# Nanobody side chains against a Zooshikella HEAT repeat protein

A tryptophan marks this site on a HEAT repeat domain-containing protein from Zooshikella. Its broad aromatic ring projects from a helix, among hydrophobic and charged neighbours. The binder is a 112-residue nanobody. All structures and outcomes here express a computer model's judgement of the interface, and none comes from an experiment.

Target sequence, possibly a single domain: MLLADSLAESDWNKLKKIWTIKNISWQRRFADVLSAVDSPSACTVLIDMLYSDNDEVLEEVVDSLHSILQSNIHKFSLTNSQRDKLSSFLKRCGRLYKPKVELLLSSSN

Starting nanobody: EVQLVESGGGLVQAGGSLRLSCVASGITISNNMMAWYRQPPGNERDWVATISGGYTYYADSVKGRFTVSRDNAKNTLYLQMNSLEPEDTATYYCWDIPRDIWGQGTLVTVSS

Predicted complex (target, then binder):
């Protein structure tokens, strides 16, 4: 059938569509892989994962985005909604994550 | 049935080389985001390498020594491992990221 043979647009578009339905363990590993890939597309997907409702996933996403930011290879910007997500997380995250979240907020354009 | 099957592991002396294979059946892995992970004895699975489209990415500990590649005609993912060190001793797994399918693993033992 056409859908079974369907050509995915790009691997990144598929991954961006499916991460929300994956279990927490998958999401955490995926965020880790994305930081290692450290490309504009990987960064775009990782930023989308800021919308996770799970704080363990958010911890991993913050670590991954912080690593990308420290590499200084790519610049990224956050929407107001994404910045609100980070600001909310800042109020409840552990002390280890506070400096990382603060840096992400100050550096996102 | 959908399966990933790793092979090519074994005992090798430090400085040696091995090529691991991950053969997919029941699915097509071309243009898919695939990764190699390894689990050293008594430790968690660690990321080794990723292939996504035409791009490859490596953990710092293996960069320059390991090469991931894919043969779409054989539906097979490879990991060429050169200049092996004892700390490379682990069970190596391939992972189909979008489908969340893992192989059963292949053991690599690097002796001094």

Numbering is sequential along each chain rather than by an antibody scheme. The tryptophan is target Trp26, and the nanobody's CDR3 meets it through Trp95, Ile97 and Asp100. In CDR2, Thr50 and Tyr57 rest on target Val33 and Val37, respectively, while Met33 of CDR1 touches target Trp12. Framework residues cover target Arg29, Val33 and Ala36. Each step changes the parent, the best design up to that point.

## Step 1: tyrosine in place of Pro98

This CDR3 change scores below the parent and is dropped. Proline packs against target Leu15, and its backbone hydrogen-bonds to target Lys22. Tyrosine keeps both interactions and also reaches target Lys14 and Ile18. The wider contact does not explain the decline, though losing proline's rigidity may cost the loop something.

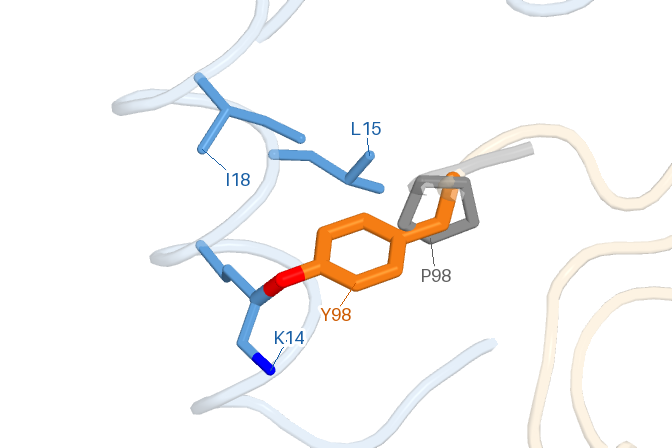
Tyrosine (orange) in place of Pro98 (gray), with target Lys14, Leu15 and Ile18 (blue). The close-ups each come from a single predicted structure, whose polar contacts are dashed; the discussion ignores those that don't recur across predictions.

## Step 2: alanine in place of Ser52, arginine in place of Tyr55, valine in place of Ile97

The variant scores above the parent and succeeds it. In CDR2, Ser52 only grazes target Trp12, whereas alanine packs on target Leu7. Tyr55 has no lasting contact, but arginine lies along target Asp5 and Ser6 and forms a salt bridge with Asp38. Nanobody Tyr57 gains packing and a hydrogen bond to that same aspartate. Val97 keeps the backbone hydrogen bond to target Trp26 and the contact with Phe30, but no longer packs on Trp26. A better chemical match along CDR2 is plausible, although no single change can be credited.

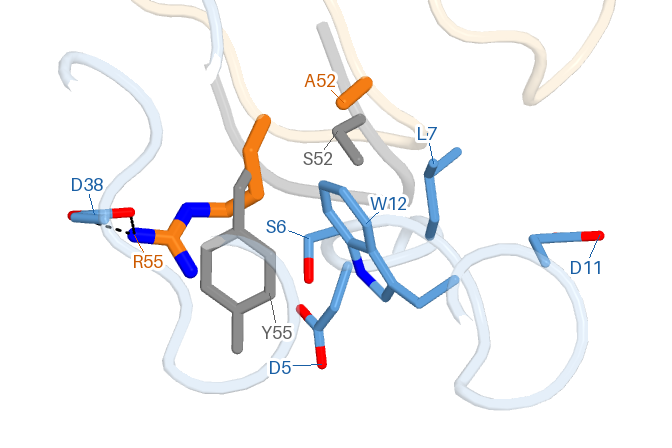
Arginine in place of Tyr55 and alanine in place of Ser52, with target Asp5, Ser6, Leu7 and Asp38.

## Step 3: serine in place of Asn32, glycine in place of Pro98, leucine in place of Asp100

By the model, this variant is far less likely to bind, and it has no reliable placement. In the parent, Asn32 of CDR1 skims target Leu7, Pro98 covers target Leu15 and Asp100 lies against target Trp26. Glycine removes a packing surface and may loosen CDR3, but the three effects cannot be separated.

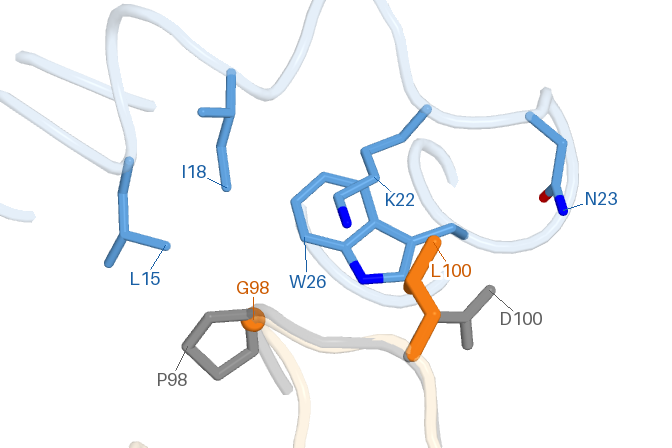
Leucine in place of Asp100 and glycine in place of Pro98, laid onto the parent's pose near target Leu15 and Trp26.

## Step 4: aspartate in place of Gly54, asparagine in place of Arg55, phenylalanine in place of Tyr57

These CDR2 changes score far below the parent. Gly54 makes a backbone-to-backbone hydrogen bond with target Asp5, while aspartate merely brushes target Ser6. Asn55 bonds to the Asp5 backbone and still packs on Ser6, but gives up the salt bridge to target Asp38. Phe57 touches target Ser6 and Val37, losing Ala36 and Asp38, and has no hydroxyl for tyrosine's hydrogen bond. A more negative loop probably suits this acidic patch poorly.

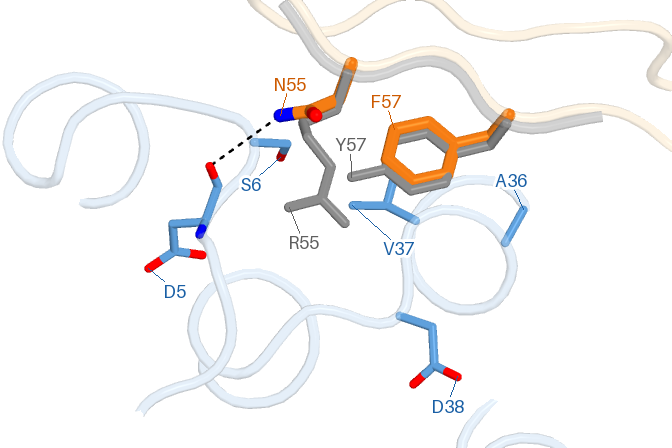
Phenylalanine in place of Tyr57 and asparagine in place of Arg55, with target Asp5, Ser6, Val37 and Asp38.

## Step 5: arginine in place of Met33, serine in place of Ala52, serine in place of Pro98

The result falls far below the parent, and the model cannot settle on a complex. Met33 sits loosely beside target Leu7, Leu15, Phe30, Val33 and Val37, a greasy setting in which a charge is likely to be costly. The serines also put polar groups where Ala52 and Pro98 pack on target leucines.

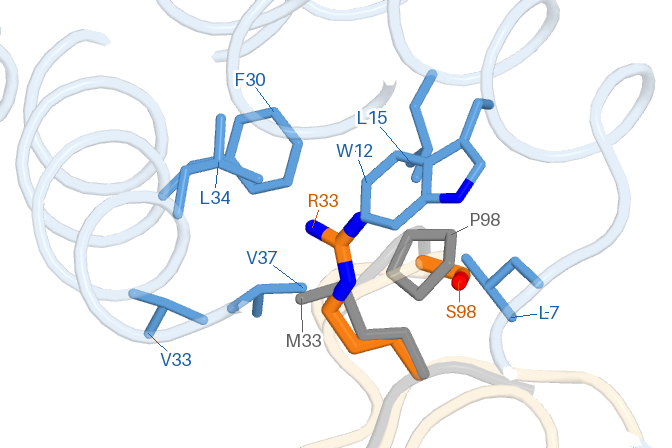
Arginine in place of Met33 and serine in place of Pro98, laid onto the parent's pose near target Leu7, Leu15, Phe30 and Val33.

## Step 6: asparagine in place of Gly53

This one CDR2 change makes the design far less likely to bind, by the model. Glycine lies lightly against target Asp5, Ser6 and Leu7, and asparagine only grazes target Asp11. Nanobody Ala52 loses Leu7, and Arg55 loses its packing on Asp5 and Ser6. The added side chain appears to push CDR2 off this target loop.

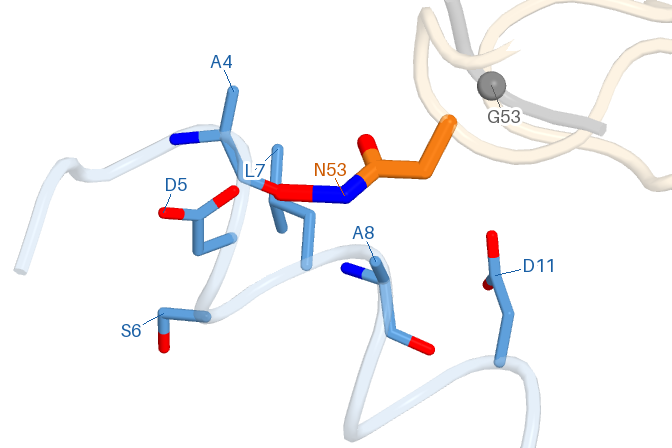
Asparagine in place of Gly53, with target Asp5, Ser6, Leu7 and Asp11.

## Step 7: tyrosine in place of Pro98

On the current parent, this change scores about level and is not kept. Tyrosine again adds target Lys14 and Ile18 to the Leu15 contact and retains the backbone bond to Lys22. Elsewhere, Arg55 leaves target Asp5 and Tyr57 loses its hydrogen bond to target Asp38. Comparison with step 1 suggests that the effect depends on the surrounding sequence.

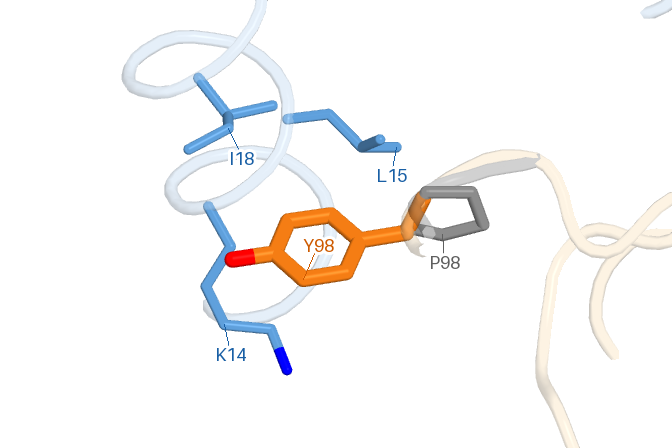
Tyrosine in place of Pro98, with target Lys14, Leu15 and Ile18.

## Step 8: lysine in place of Arg55, valine in place of Pro98, tyrosine in place of Asp100

The combination scores far below the parent and yields no dependable pose. Lysine keeps the positive charge but lacks the flat, branched tip of the arginine that pairs with target Asp38. Valine and tyrosine alter CDR3 where it meets target Leu15 and Trp26. Any of these could be responsible.

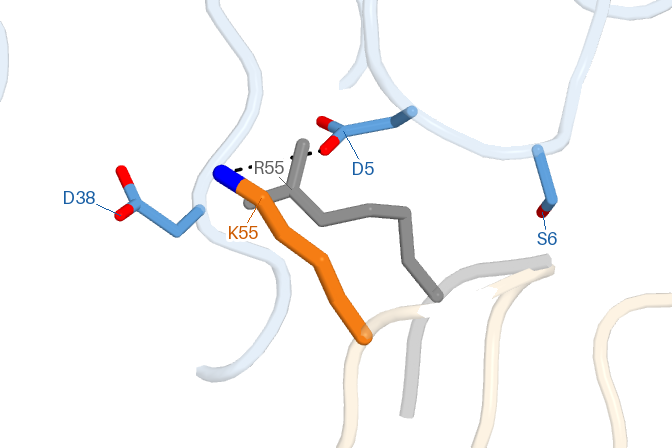
Lysine in place of Arg55, with target Asp5, Ser6 and Asp38.

## Step 9: isoleucine in place of Thr50

By the model, this CDR2 variant is more likely to bind, and it becomes the parent. Both residues pack on target Val33, but isoleucine trades a hydroxyl for extra hydrocarbon, probably a better match for valine. The gain comes although Arg55 loses its salt bridge and Tyr57 its hydrogen bond to target Asp38, and framework Asp46 approaches the like-charged target Asp32.

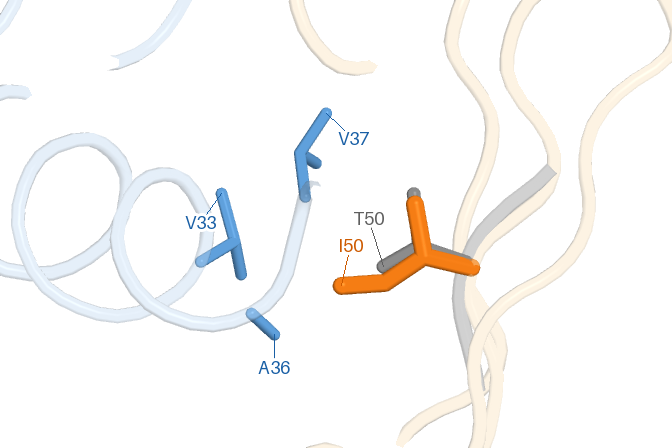
Isoleucine in place of Thr50, with target Val33, Ala36 and Val37.

## Step 10: lysine in place of Asn31, phenylalanine in place of Tyr57, serine in place of Asp100

Together these score far below the parent. Lys31 in CDR1 skims target Leu7 as asparagine does, and Ser100 preserves the contact with target Trp26. Phe57 holds target Val37 but releases Ala36. Such modest contact differences leave the size of the drop unexplained.

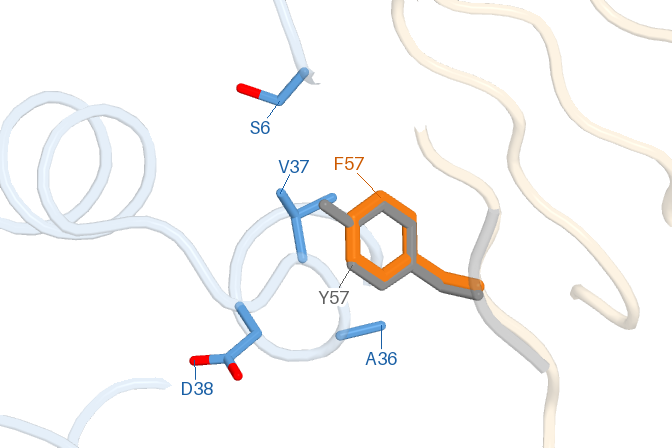
Phenylalanine in place of Tyr57, with target Ala36, Val37 and Asp38.

## Step 11: leucine in place of Gly53

The variant lands far below the parent. Leucine packs on target Ala8 and Trp12, and nanobody Met33 gains target Val33. However, Ala52 loses target Leu7, Arg55 loses target Ser6 and framework Trp47 loses target Val33. Since polar and nonpolar side chains both dislodge the neighbours, position 53 seems to need glycine's small size or backbone freedom.

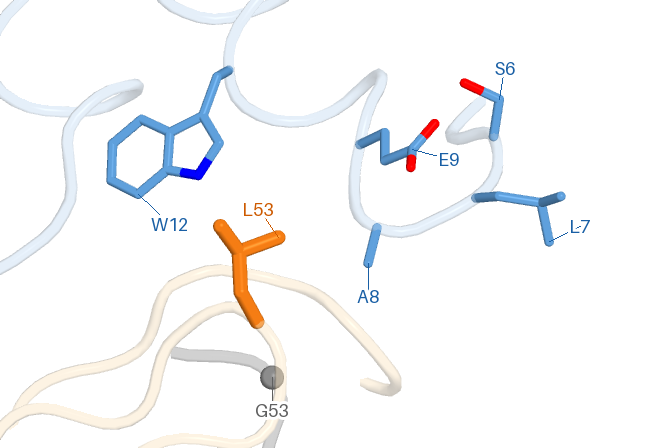
Leucine in place of Gly53, with target Ser6, Leu7, Ala8 and Trp12.

## Step 12: phenylalanine in place of Met33, proline in place of Gly53, aspartate in place of Tyr57

This design is far less likely to bind, by the model, and it docks differently. Where methionine touches target Trp12, phenylalanine also reaches Leu7, Leu15, Phe30, Leu34 and Val37. Position 53 moves from target Ser6 and Leu7 to Val37. Asp57 abandons target Ala36 and Val37 for Arg29, near the negative Asp32. Extensive packing by one ring apparently cannot offset a displaced CDR2.

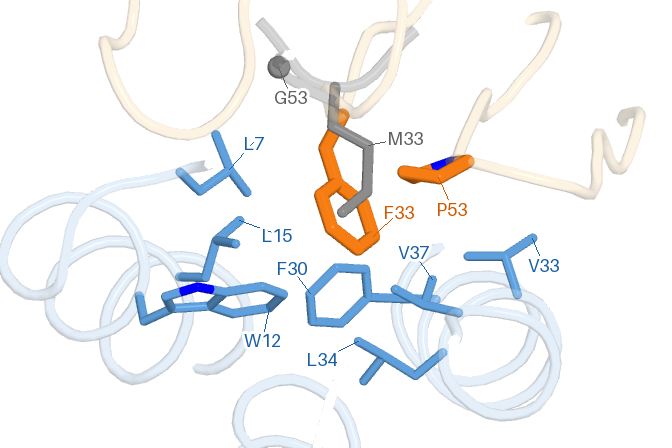
Phenylalanine in place of Met33 and proline in place of Gly53, with target Leu7, Trp12, Phe30 and Val37.

## Step 13: leucine in place of Met33, tyrosine in place of Pro98, tyrosine in place of Arg99

The design scores above the parent, and all three changes carry forward. Leu33 packs on target Val33 instead of Trp12, while nanobody Trp47 loses Val33. Tyr98 extends proline's Leu15 contact to target Lys14 and Ile18, keeping the backbone bond to Lys22. Tyr99, like arginine, hardly meets target Lys22, though it removes a positive charge near that lysine. Val97 regains packing on target Trp26. Tyr98 alone did not help earlier parents, so the benefit may lie in its companions or the combination.

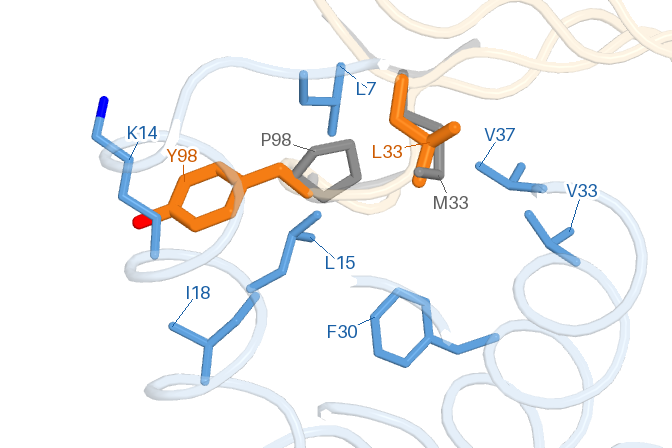
Tyrosine in place of Pro98 and leucine in place of Met33, with target Lys14, Leu15, Ile18 and Val33.

## Step 14: aspartate in place of Asn32, threonine in place of Ile50, aspartate in place of Tyr98

These changes score far below the parent. The nanobody's new Asp32 grazes target Leu7 and Lys14, where asparagine has no steady contact. Asp98 forms a salt bridge with Lys14 and keeps target Leu15 and Lys22, but loses Ile18. Thr50 slackens the packing on target Val33, and Arg55 leaves target Ser6. Leu33 gains target Leu15 and Phe30, yet neither this nor the salt bridge appears to compensate.

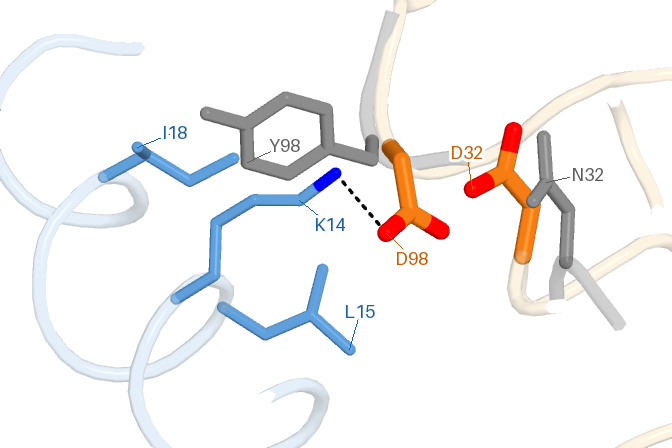
Aspartate in place of both Tyr98 and Asn32, with target Lys14, Leu15 and Ile18.

## Step 15: isoleucine in place of Leu33, serine in place of Gly53, methionine in place of Tyr98

By the model, binding becomes far less likely. Ile33 shifts from target Val33 to Leu7, which Ala52 loses. Ser53 packs on target Ser6 and hydrogen-bonds to its backbone. Met98 retains target Lys14 and Leu15 but not Ile18 or the Lys22 bond, and Val97 stops packing on target Trp26. Replacing Gly53 is a likely contributor, given steps 6 and 11.

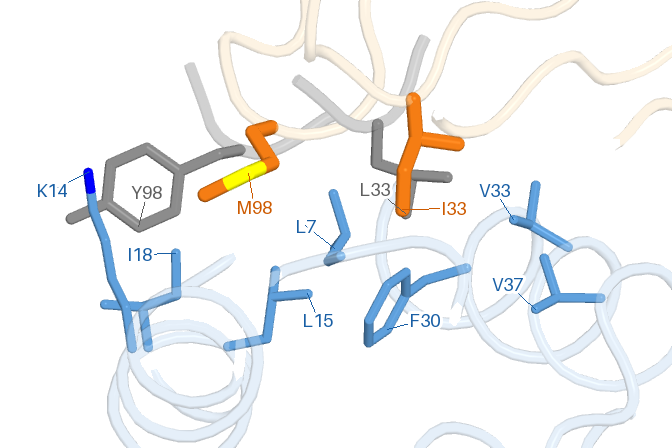
Methionine in place of Tyr98 and isoleucine in place of Leu33, with target Leu7, Leu15, Ile18 and Val33.

## Step 16: leucine in place of Arg55, leucine in place of Tyr57, threonine in place of Asp100

The variant scores far below the parent. Leu55 exchanges arginine's packing on target Ser6 for glancing contacts, and Leu57 keeps target Ala36 and Val37 but loses Asp38. Thr100 adds target Lys22 to Trp26, and Val97 gains target Leu15. Purely hydrocarbon side chains may be poor partners for the polar edge that CDR2 faces.

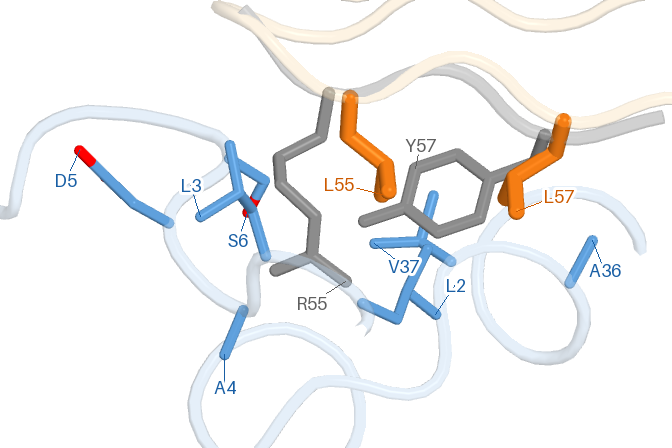
Leucine in place of both Arg55 and Tyr57, with target Asp5, Ser6, Ala36 and Val37.

## Step 17: leucine in place of Gly53, tyrosine in place of Trp95, tyrosine in place of Asp100

The model finds this design far less likely to bind and cannot place it with confidence. The parent's Trp95 spans target Trp26 and Arg29, and Asp100 also lies on Trp26. Both tyrosines may disturb that fit, but Leu53 was very costly by itself and could account for the result.

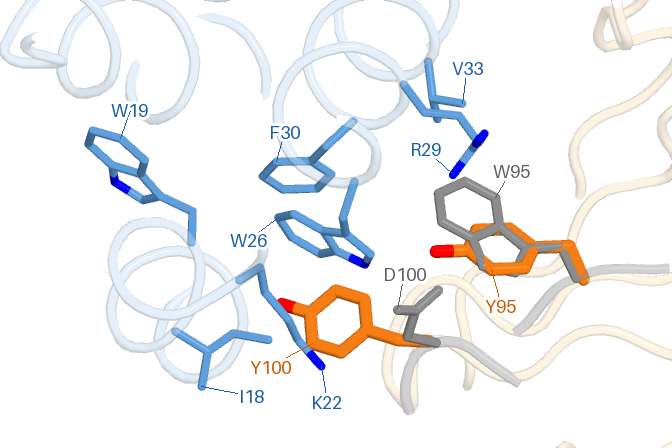
Tyrosine in place of both Asp100 and Trp95, laid onto the parent's pose near target Trp26 and Arg29.

## Step 18: tryptophan in place of Leu33, histidine in place of Tyr98, glutamate in place of Asp100

This variant scores far below the parent, with no trustworthy complex. Tryptophan may be too bulky where leucine meets target Val33. Histidine offers a smaller, more polar ring to target Leu15 and Ile18, and glutamate lengthens the acid beside target Trp26. Their separate roles are unknown.

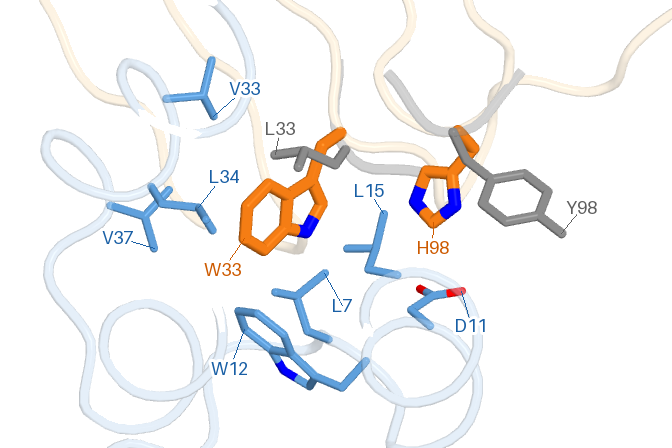
Tryptophan in place of Leu33 and histidine in place of Tyr98, with target Trp12, Leu15 and Val33.

## The final design and what the target favors

The best design comes from step 13. It scores far above the start, and its predicted interface is confident. Its changes are Leu33, Ile50, Ala52, Arg55, Val97, Tyr98 and Tyr99.

Final nanobody: EVQLVESGGGLVQAGGSLRLSCVASGITISNNLMAWYRQPPGNERDWVAIIAGGRTYYADSVKGRFTVSRDNAKNTLYLQMNSLEPEDTATYYCWDVYYDIWGQGTLVTVSS

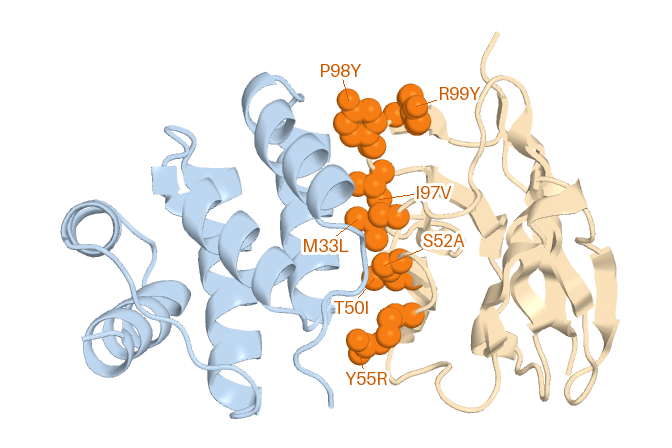
The final complex, with the target pale blue, the nanobody pale orange and the changed side chains as orange spheres.

The predictions favor a CDR3 fitted around target Trp26, with Trp95, Val97 and Asp100 packing on it and a backbone hydrogen bond from Val97. Trp95 and framework Tyr37 and Trp102 lay their rings against target Arg29. Tyr98 covers target Lys14, Leu15 and Ile18, although its value depends on context. Target Val33 suits medium aliphatic side chains at nanobody positions 33 and 50, and Ile50 is the only change shown to help by itself.

In CDR2, the model favors a small Ala52 against target Leu7, glycine at 53, and Arg55 and Tyr57 along the polar edge from target Ser6 to Asp38. The clearest thing to avoid is a side chain at 53. Charge or large rings at 33, and replacements for Arg55, Tyr57 or Asp100, also warrant caution, though they fare poorly only alongside other changes. Extra contacts or a new salt bridge do not ensure better predicted binding, especially when neighbouring residues lose their packing.